Q: The target is Fe2+ transport system protein A from Bacillota.

Target sequence: MSLFRAEPGNVRQVKNVSGSEKVKKFLFTLGCSEGEEITLVSVLAGNYIISLKDCRYAIDKNMAKAIELV

Starting antibody Fv: VH: EVQLVQSGAEVKKPGESLKISCKGSGYSASDLIVGWVRQMPGKGLEWMGMIDLYTSVTRYSPSFQGQVTISADKSITTAYLQWSSLKASDTAMYYCARDLITPKYFRMDPWGQGTLVTVSS VL: DIVMTQTPLSSPVTLGQPASISCRSSQSLQHPGYGNVLSWLQQRPGQPPRLLIYKASNRASGVPDRFSGSGAGTDFTLKISRVEAEDVGVYYCMQMLMYPDTFGGGTKVEIK

Backbone model:
Amino acid sequence: MSLFRAEPGNVRQVKNVSGSEKVKKFLFTLGCSEGEEITLVSVLAGNYIISLKDCRYAIDKNMAKAIELV
Amino acid sequence: EVQLVQSGAEVKKPGESLKISCKGSGYSASDLIVGWVRQMPGKGLEWMGMIDLYTSVTRYSPSFQGQVTISADKSITTAYLQWSSLKASDTAMYYCARDLITPKYFRMDPWGQGTLVTVSS
Amino acid sequence: DIVMTQTPLSSPVTLGQPASISCRSSQSLQHPGYGNVLSWLQQRPGQPPRLLIYKASNRASGVPDRFSGSGAGTDFTLKISRVEAEDVGVYYCMQMLMYPDTFGGGTKVEIK
Repeated sequence: MSLFRAEPGNVRQVKNVSGSEKVKKFLFTLGCSEGEEITLVSVLAGNYIISLKDCRYAIDKNMAKAIELV
Repeated sequence: EVQLVQSGAEVKKPGESLKISCKGSGYSASDLIVGWVRQMPGKGLEWMGMIDLYTSVTRYSPSFQGQVTISADKSITTAYLQWSSLKASDTAMYYCARDLITPKYFRMDPWGQGTLVTVSS
Repeated sequence: DIVMTQTPLSSPVTLGQPASISCRSSQSLQHPGYGNVLSWLQQRPGQPPRLLIYKASNRASGVPDRFSGSGAGTDFTLKISRVEAEDVGVYYCMQMLMYPDTFGGGTKVEIK
């Protein structure tokens, strides 16, 4: 199941990141890699607000779909 | 013409419960993320936590975890801050503010007018 | 928690003269794709906080251009080019990049 469809508020773990090499590289620079804890906090105006290591990031729908959860 | 309107001032005794409100005027609940901020008399600002009215997700500052409850009623676009048992040290001004978190913005704007809570024996 | 340290504590200023307020964070507020996630707030006497600057240097709507923000990483500055009577109040820096959100201790600007 991808982060795009995750229930907000639950701490999840990243299984892998799919999509284009550009998407993978961007998410990797945020620290979004296999085994990392991630939470979907909010969805605001098409932005998926996530928490990684207590840092807040706003990612788009395509990036949210690229994040596979355990 | 969007704004946050808070409930009126409260005078309470220690041990009493309290629930104060922050209503979003001109917002859809799907667009409202509310942060709560405490300002003790003569002191600075302290972030207490937040709620996304759409997802119902909350986050608390560690300093306030277990001491207050943040909740919302999205049918009336309203967030709440609640104490089960007030202490004299809860005497403060309480603000709500909207979180706008996008790659372009990352800001708290607008702010509510504040709710003064006085807790005294 | 990211600690935000403001100086000076108080800044008495002659009308029409500049004021400069410093904010230092215990960790970098620079993030990939977002820039420096640092805001400046104004709180006039008896009023709620008001957003002045977001993302270090962007003025919020309706904020006069005599207010400017600068800085990066851990060191940030708010400048008022010509202080007016309505600028009296307490100024706070804050970050909302890392939970929990944190504020600086505030800088009181007053007319001498």

A: All structures and binding outcomes here are computed predictions, with no measurement behind them.

Q: With each chain numbered sequentially, the first candidate changes VH aspartate 31, which only grazes target Leu44 from CDR-H1, to asparagine. Does that make a weaker binder?

A: Not weaker, just equivalent in the prediction. Asn31 rests more fully against target Leu44, but neither that contact nor the lost charge seems to matter much. The starting design remains the baseline.

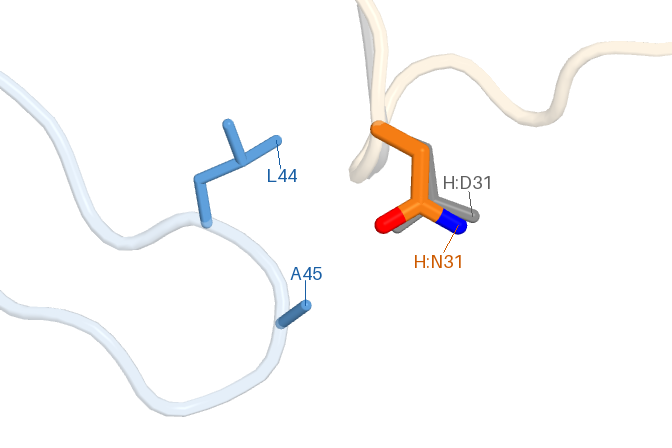
VH aspartate 31 (gray) to asparagine (orange), with target Leu44 and Ala45 in blue. The close-ups each come from a single predicted structure, whose polar contacts are dashed; a bond that most other predictions lack is treated as absent in the text.

Q: In CDR-L3, VL Tyr99 shares a backbone hydrogen bond with target Asp54, and both lies against and hydrogen-bonds to target Arg56. Tell me if tyrosine 99 to histidine compromises binding.

A: Yes, predicted binding is compromised, so tyrosine stays. The histidine cannot be placed reliably, which leaves the cause unclear.

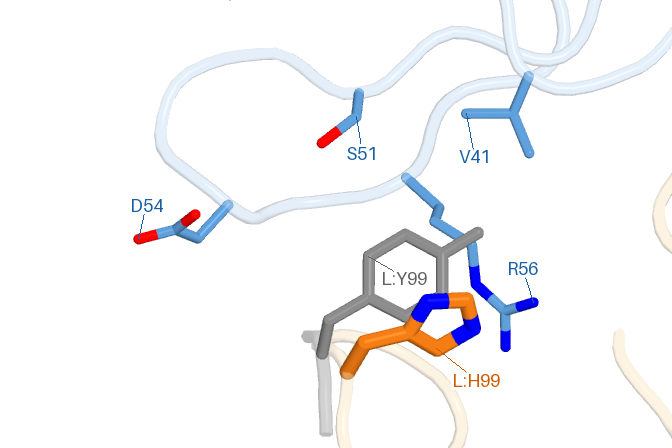
VL tyrosine 99 to histidine, with target Ser51, Asp54 and Arg56.

Q: At that same contact with target Asp54 and Arg56, does VL tyrosine 99 to tryptophan make the association less stable?

A: No, modelled stability is about the same. Trp99 keeps the backbone bond and lies against target Cys55 and Arg56, without hydrogen-bonding to the arginine. VH Asp52 also stops packing against target Ser42. Given the histidine result, a large ring may matter more here than the hydroxyl. The baseline is unchanged.

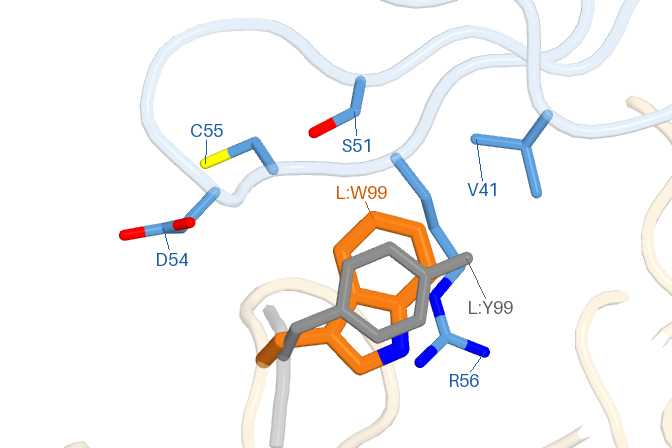
VL tyrosine 99 to tryptophan, with target Asp54, Cys55 and Arg56.

Q: VH Ile101, in CDR-H3, sits against target Ile49 and Arg56. I'm deciding whether to order isoleucine 101 to asparagine. Does it bind better or worse than the baseline?

A: Worse; predicted binding drops, and isoleucine stays. The asparagine's position is uncertain, but a polar amide plausibly makes a poor partner for the hydrocarbon of target Ile49.

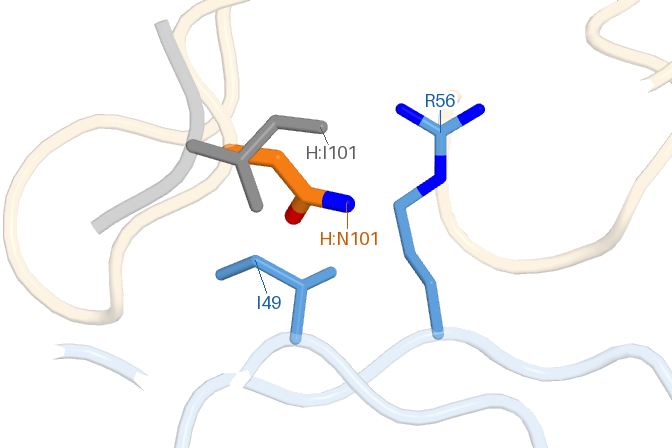
VH isoleucine 101 to asparagine, with target Ile49 and Arg56.

Q: VL His31, in CDR-L1, leans on target Tyr57. Does histidine 31 to glutamine reduce binding?

A: No, it increases predicted binding, and this candidate becomes the baseline. Gln31 keeps the contact with target Tyr57 and adds a hydrogen bond to it, while VL Tyr34 now reaches target Phe26. The flexible amide may find a bonding geometry that the rigid ring cannot.

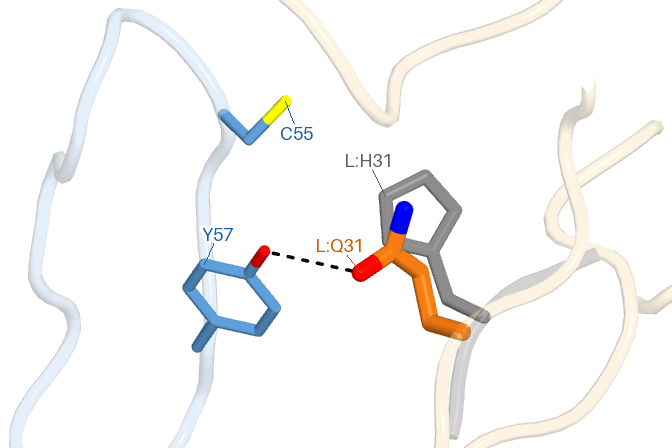
VL histidine 31 to glutamine, with target Cys55 and Tyr57.

Q: VH Val57, in CDR-H2, nestles against target Pro8, Gly9 and Val41. I wonder whether valine 57 to isoleucine makes a weaker binder.

A: Yes, a weaker binder is predicted, so valine stays. Ile57 still meets target Pro8 and Gly9 but loses Val41. VH Arg59 loses its hydrogen bond to target Ser51 and its salt bridge to target Asp54, and VL Tyr99 loses its backbone bond to that aspartate. The extra carbon may crowd a snug site and shift the neighbours.

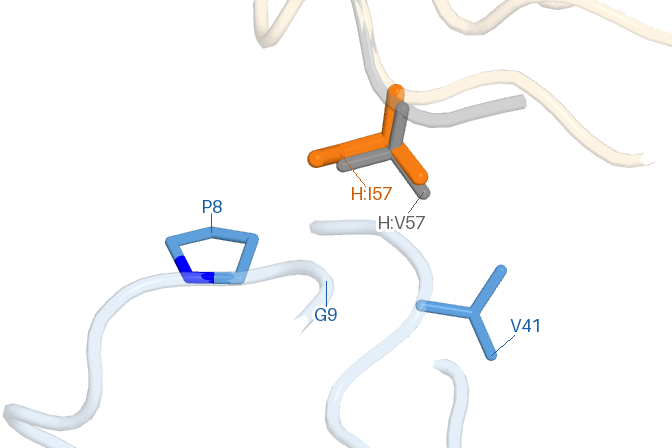
VH valine 57 to isoleucine, with target Pro8, Gly9 and Val41.

Q: VH Ser30, in CDR-H1, just brushes target Val43 and Leu44. Tell me if serine 30 to aspartate compromises binding.

A: No, computed binding is intact and about level with the baseline, which stands. Asp30 only skims target Val43, and VH Thr55 gains contact with target Ser42. The position is probably too peripheral for the charge to count.

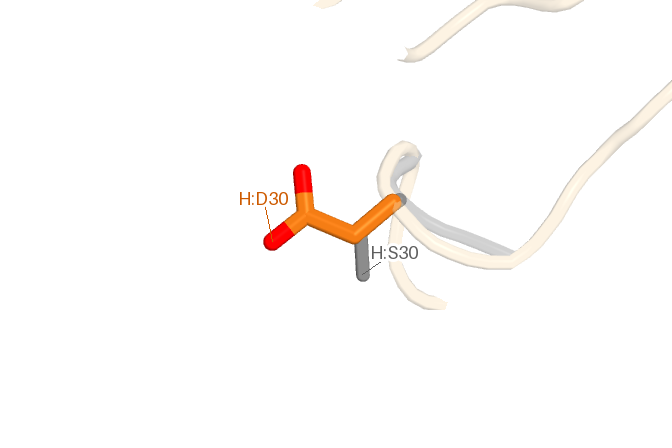
VH serine 30 to aspartate, with no target residue near enough to show.

Q: VL Leu97, in CDR-L3, hydrogen-bonds to target Arg56, backbone to backbone. Does leucine 97 to arginine make the association less stable?

A: No, the modelled association becomes more stable, and Arg97 joins the baseline. It makes the same backbone bond, so the contacts do not explain the gain.

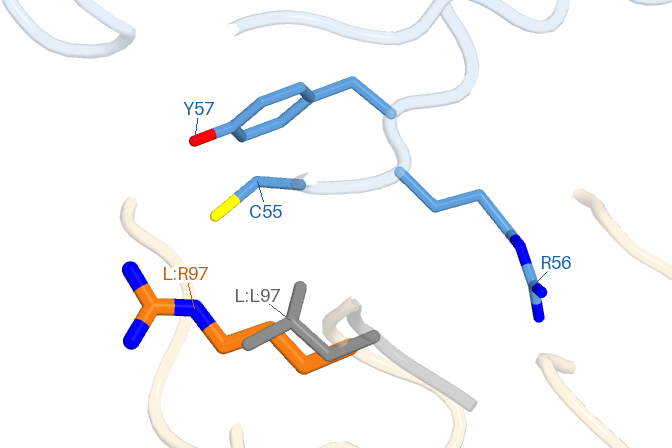
VL leucine 97 to arginine, with target Cys55, Arg56 and Tyr57.

Q: VH Asp52, in CDR-H2, presses against target Ser42 and hydrogen-bonds to it. If I order aspartate 52 to glycine, should I expect better or worse binding?

A: Neither; it is predicted to be about the same, and the baseline stays. Gly52 hardly reaches target Ser42, while VH Thr55 gains contact with that serine. Losing the hydrogen bond may be offset by removing a charge that is costly to bury.

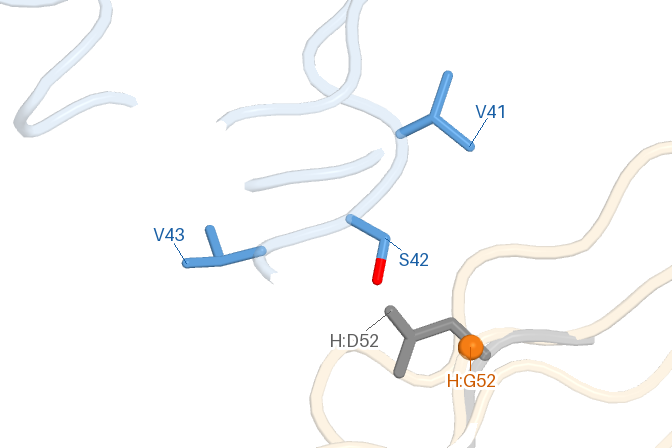
VH aspartate 52 to glycine, with target Val41, Ser42 and Val43.

Q: At that same contact with target Ser42, does VH aspartate 52 to serine reduce binding?

A: No, it increases computed binding, and Ser52 is carried forward. It keeps the hydrogen bond to target Ser42, while VH Tyr54 settles against target Val43 and VH Thr55 against target Ser42. Serine may succeed by shedding bulk and charge, as glycine does, while still offering a hydrogen bond.

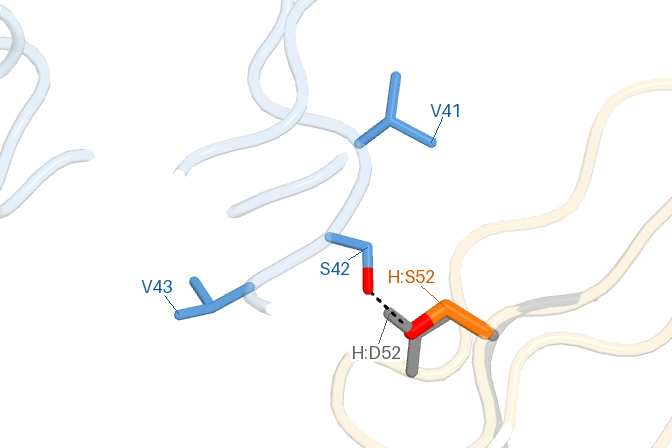
VH aspartate 52 to serine, with target Val41, Ser42 and Val43.

Q: VH Tyr54, in CDR-H2, now rests on target Val43. Might tyrosine 54 to histidine make a weaker binder?

A: Not weaker, just equivalent as modelled, so tyrosine stays. His54 also rests on target Val43, which suggests that a smaller ring can do the same job.

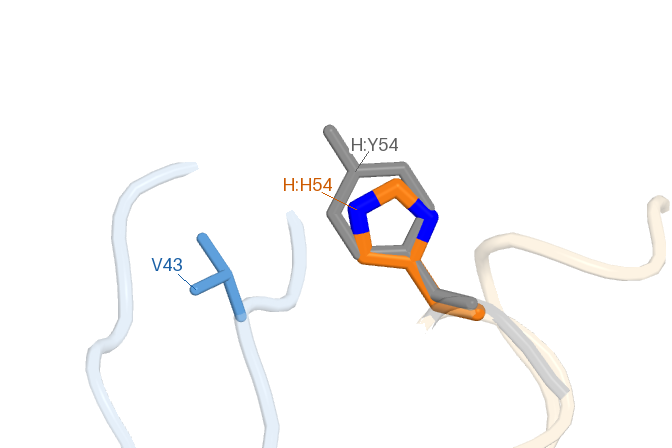
VH tyrosine 54 to histidine, with target Val43.

Q: Tell me if VH tyrosine 54 to valine, which removes the ring beside target Val43, compromises binding.

A: No, predicted binding is intact at about the same level, and the baseline stands. Val54 only grazes target Ser42 and Val43, while VH Asp31 gains contact with target Leu44 and VL Met98 with target Cys55. Either the ring contributes little or those contacts make up for it.

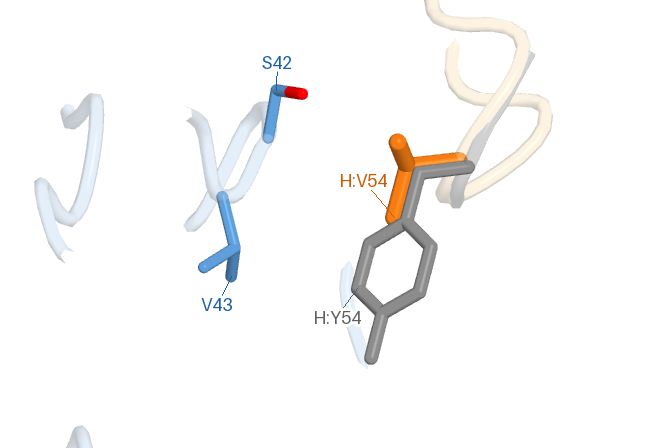
VH tyrosine 54 to valine, with target Ser42 and Val43.

Q: VL Tyr34, in CDR-L1, touches target Phe26, Tyr57 and Ala58 and hydrogen-bonds to that alanine's backbone. Does tyrosine 34 to histidine make the association less stable?

A: No, computed stability is about the same, and tyrosine stays. His34 keeps the hydrogen bond and the contacts with target Tyr57 and Ala58. It loses target Phe26, so that contact appears dispensable.

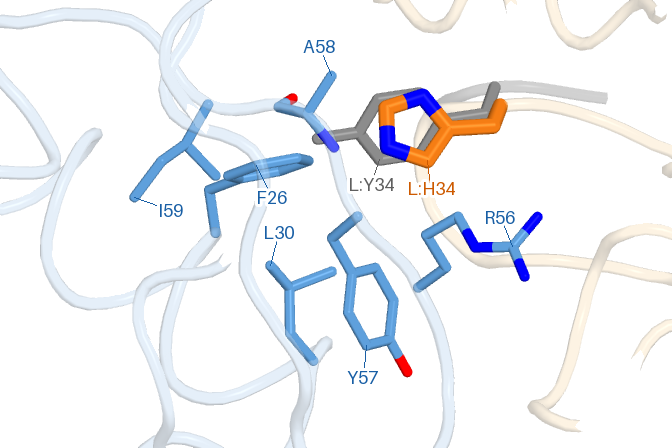
VL tyrosine 34 to histidine, with target Phe26, Tyr57 and Ala58.

Q: VH Phe106, in CDR-H3, lies against target Arg56. I'm considering ordering phenylalanine 106 to proline. Does it bind better or worse than the baseline?

A: Worse; modelled binding drops, and the mutation is left out. Pro106 has no consistent contact with the target. VH Thr102 loses target Asn47 and VL Tyr34 loses target Phe26, although VH Asp99 gains a salt bridge to target Arg56. The arginine probably benefits from an aromatic neighbour, and proline may also distort the loop.

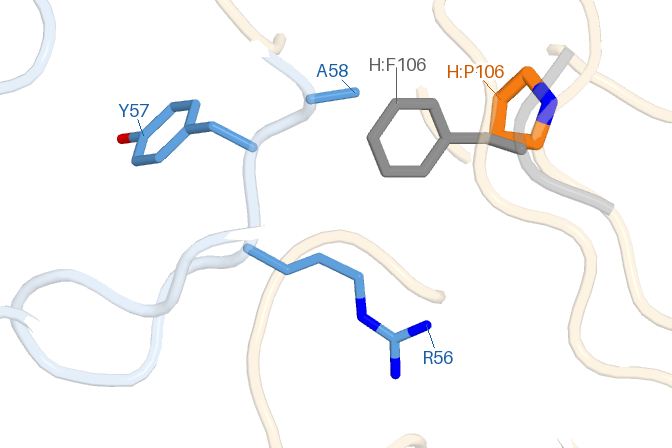
VH phenylalanine 106 to proline, with target Arg56, Tyr57 and Ala58.

Q: VH Thr55, in CDR-H2, contacts target Pro8 and Ser42 and hydrogen-bonds to the backbone of target Val41. Does threonine 55 to isoleucine reduce binding?

A: Yes, it greatly reduces predicted binding, so threonine stays. Ile55 keeps the packing, and VL Met98 gains contact with target Cys55, but the hydrogen bond disappears. Without the hydroxyl, a polar backbone group on the target is probably left covered and unpaired.

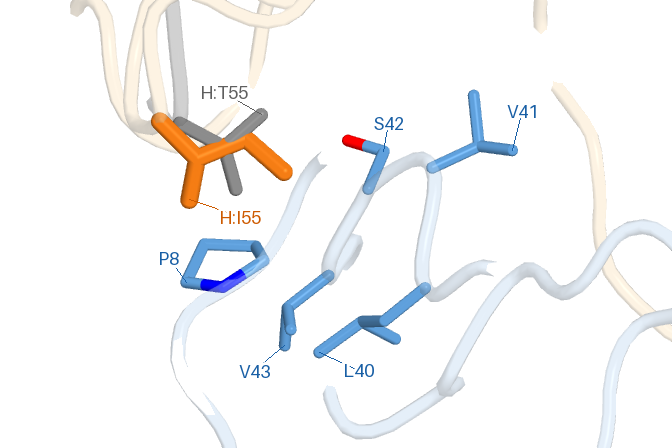
VH threonine 55 to isoleucine, with target Pro8, Val41 and Ser42.

Q: VH Pro103, in CDR-H3, sits on target Ala58. Could you tell me whether proline 103 to arginine makes a weaker binder?

A: Not weaker, just equivalent by prediction, and the baseline is kept. Arg103 still meets target Ala58, perhaps because its carbon chain can stand in for the proline ring.

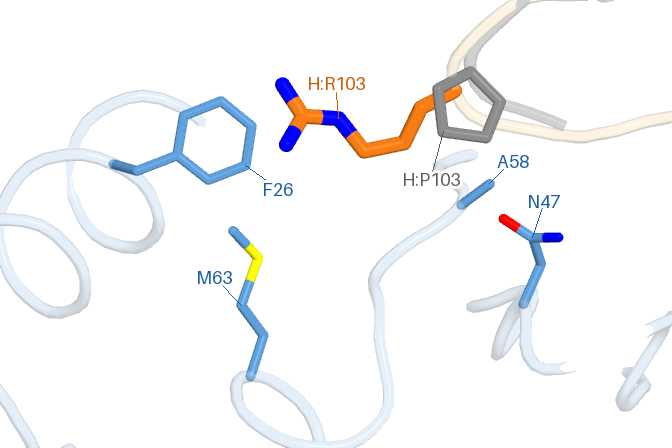
VH proline 103 to arginine, with target Phe26, Asn47 and Ala58.

Q: VL Asp101, in CDR-L3, forms a salt bridge with target Arg56. Tell me if aspartate 101 to tyrosine compromises binding.

A: Yes, modelled binding is severely compromised, so aspartate stays. Tyr101 hydrogen-bonds to the arginine, but the salt bridge is gone. VH Ile101, VH Thr102 and VL Tyr34 lose their packing against target Ile49, Asn47 and Ala58, respectively, and new packing at target Leu44, Asp54 and Cys55 does not compensate. Lost charge pairing and added bulk probably both contribute.

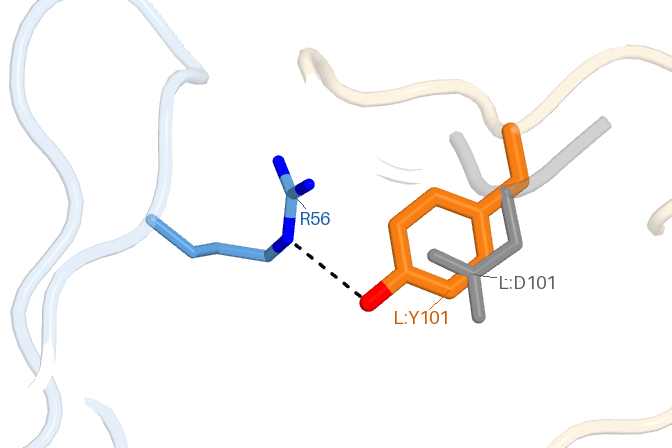
VL aspartate 101 to tyrosine, with target Arg56.

Q: VL Tyr34 still touches target Phe26, Tyr57 and Ala58 and bonds to the alanine's backbone. Does tyrosine 34 to phenylalanine make the association less stable?

A: No, predicted stability is about the same, and the baseline stands. Phe34 keeps the packing without the hydrogen bond, and VL Met98 gains contact with target Cys55. Together with the histidine result, this suggests that a ring against target Tyr57 and Ala58 is enough.

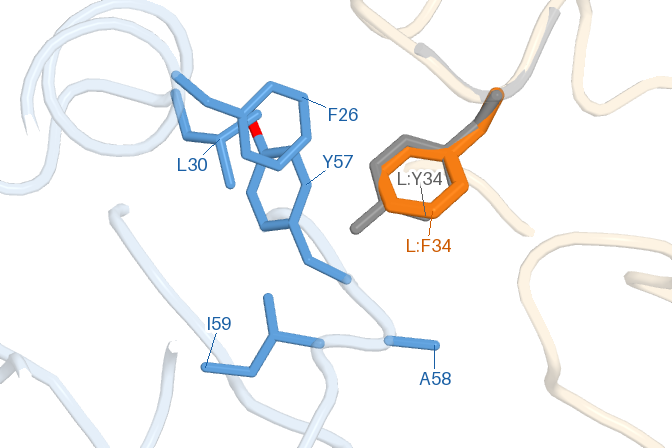
VL tyrosine 34 to phenylalanine, with target Phe26, Tyr57 and Ala58.

Q: Which design comes out best overall?

A: The one combining VL histidine 31 to glutamine, VL leucine 97 to arginine and VH aspartate 52 to serine: VH: EVQLVQSGAEVKKPGESLKISCKGSGYSASDLIVGWVRQMPGKGLEWMGMISLYTSVTRYSPSFQGQVTISADKSITTAYLQWSSLKASDTAMYYCARDLITPKYFRMDPWGQGTLVTVSS VL: DIVMTQTPLSSPVTLGQPASISCRSSQSLQQPGYGNVLSWLQQRPGQPPRLLIYKASNRASGVPDRFSGSGAGTDFTLKISRVEAEDVGVYYCMQMRMYPDTFGGGTKVEIK

It is predicted to bind far better than the starting design, with moderate confidence in the interface. In this complex VL Gln31 hydrogen-bonds to the backbone of target Arg56 instead of to Tyr57, so its exact partner is uncertain.

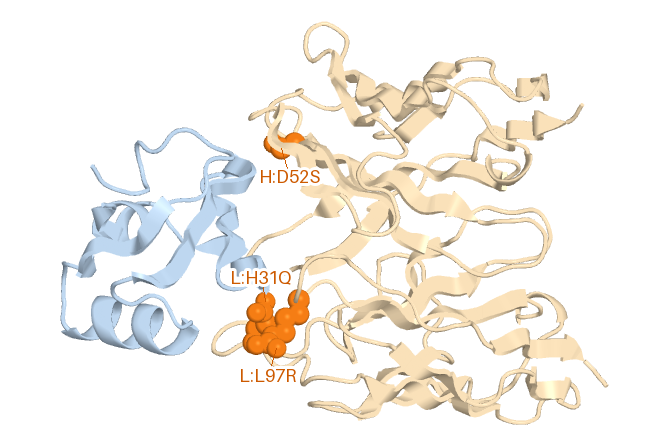
The whole final complex, with the target pale blue, the binder pale orange and the mutated side chains as orange spheres.

Q: What does this target want from a binder?

A: The predictions favor surrounding target Arg56 with a negative charge at VL 101, large aromatics at VL 99 and VH 106, and a hydrophobic side chain at VH 101, while the CDR-L3 backbone bonds to target Asp54 and Arg56. Nearby, they prefer glutamine at VL 31 and, for unclear reasons, arginine at VL 97.

Along the target strand carrying Val41 and Ser42, they favor small hydroxyl side chains at VH 52 and VH 55 and a compact valine at VH 57. VH 30, 31, 54 and 103 tolerate the mutations tried, and VL 34 accepts other rings.

The largest predicted losses come from trading the VL Asp101 salt bridge or the VH Thr55 hydrogen bond for a bulkier side chain. The predictions also argue against histidine at VL 99, asparagine at VH 101, proline at VH 106 and isoleucine at VH 57.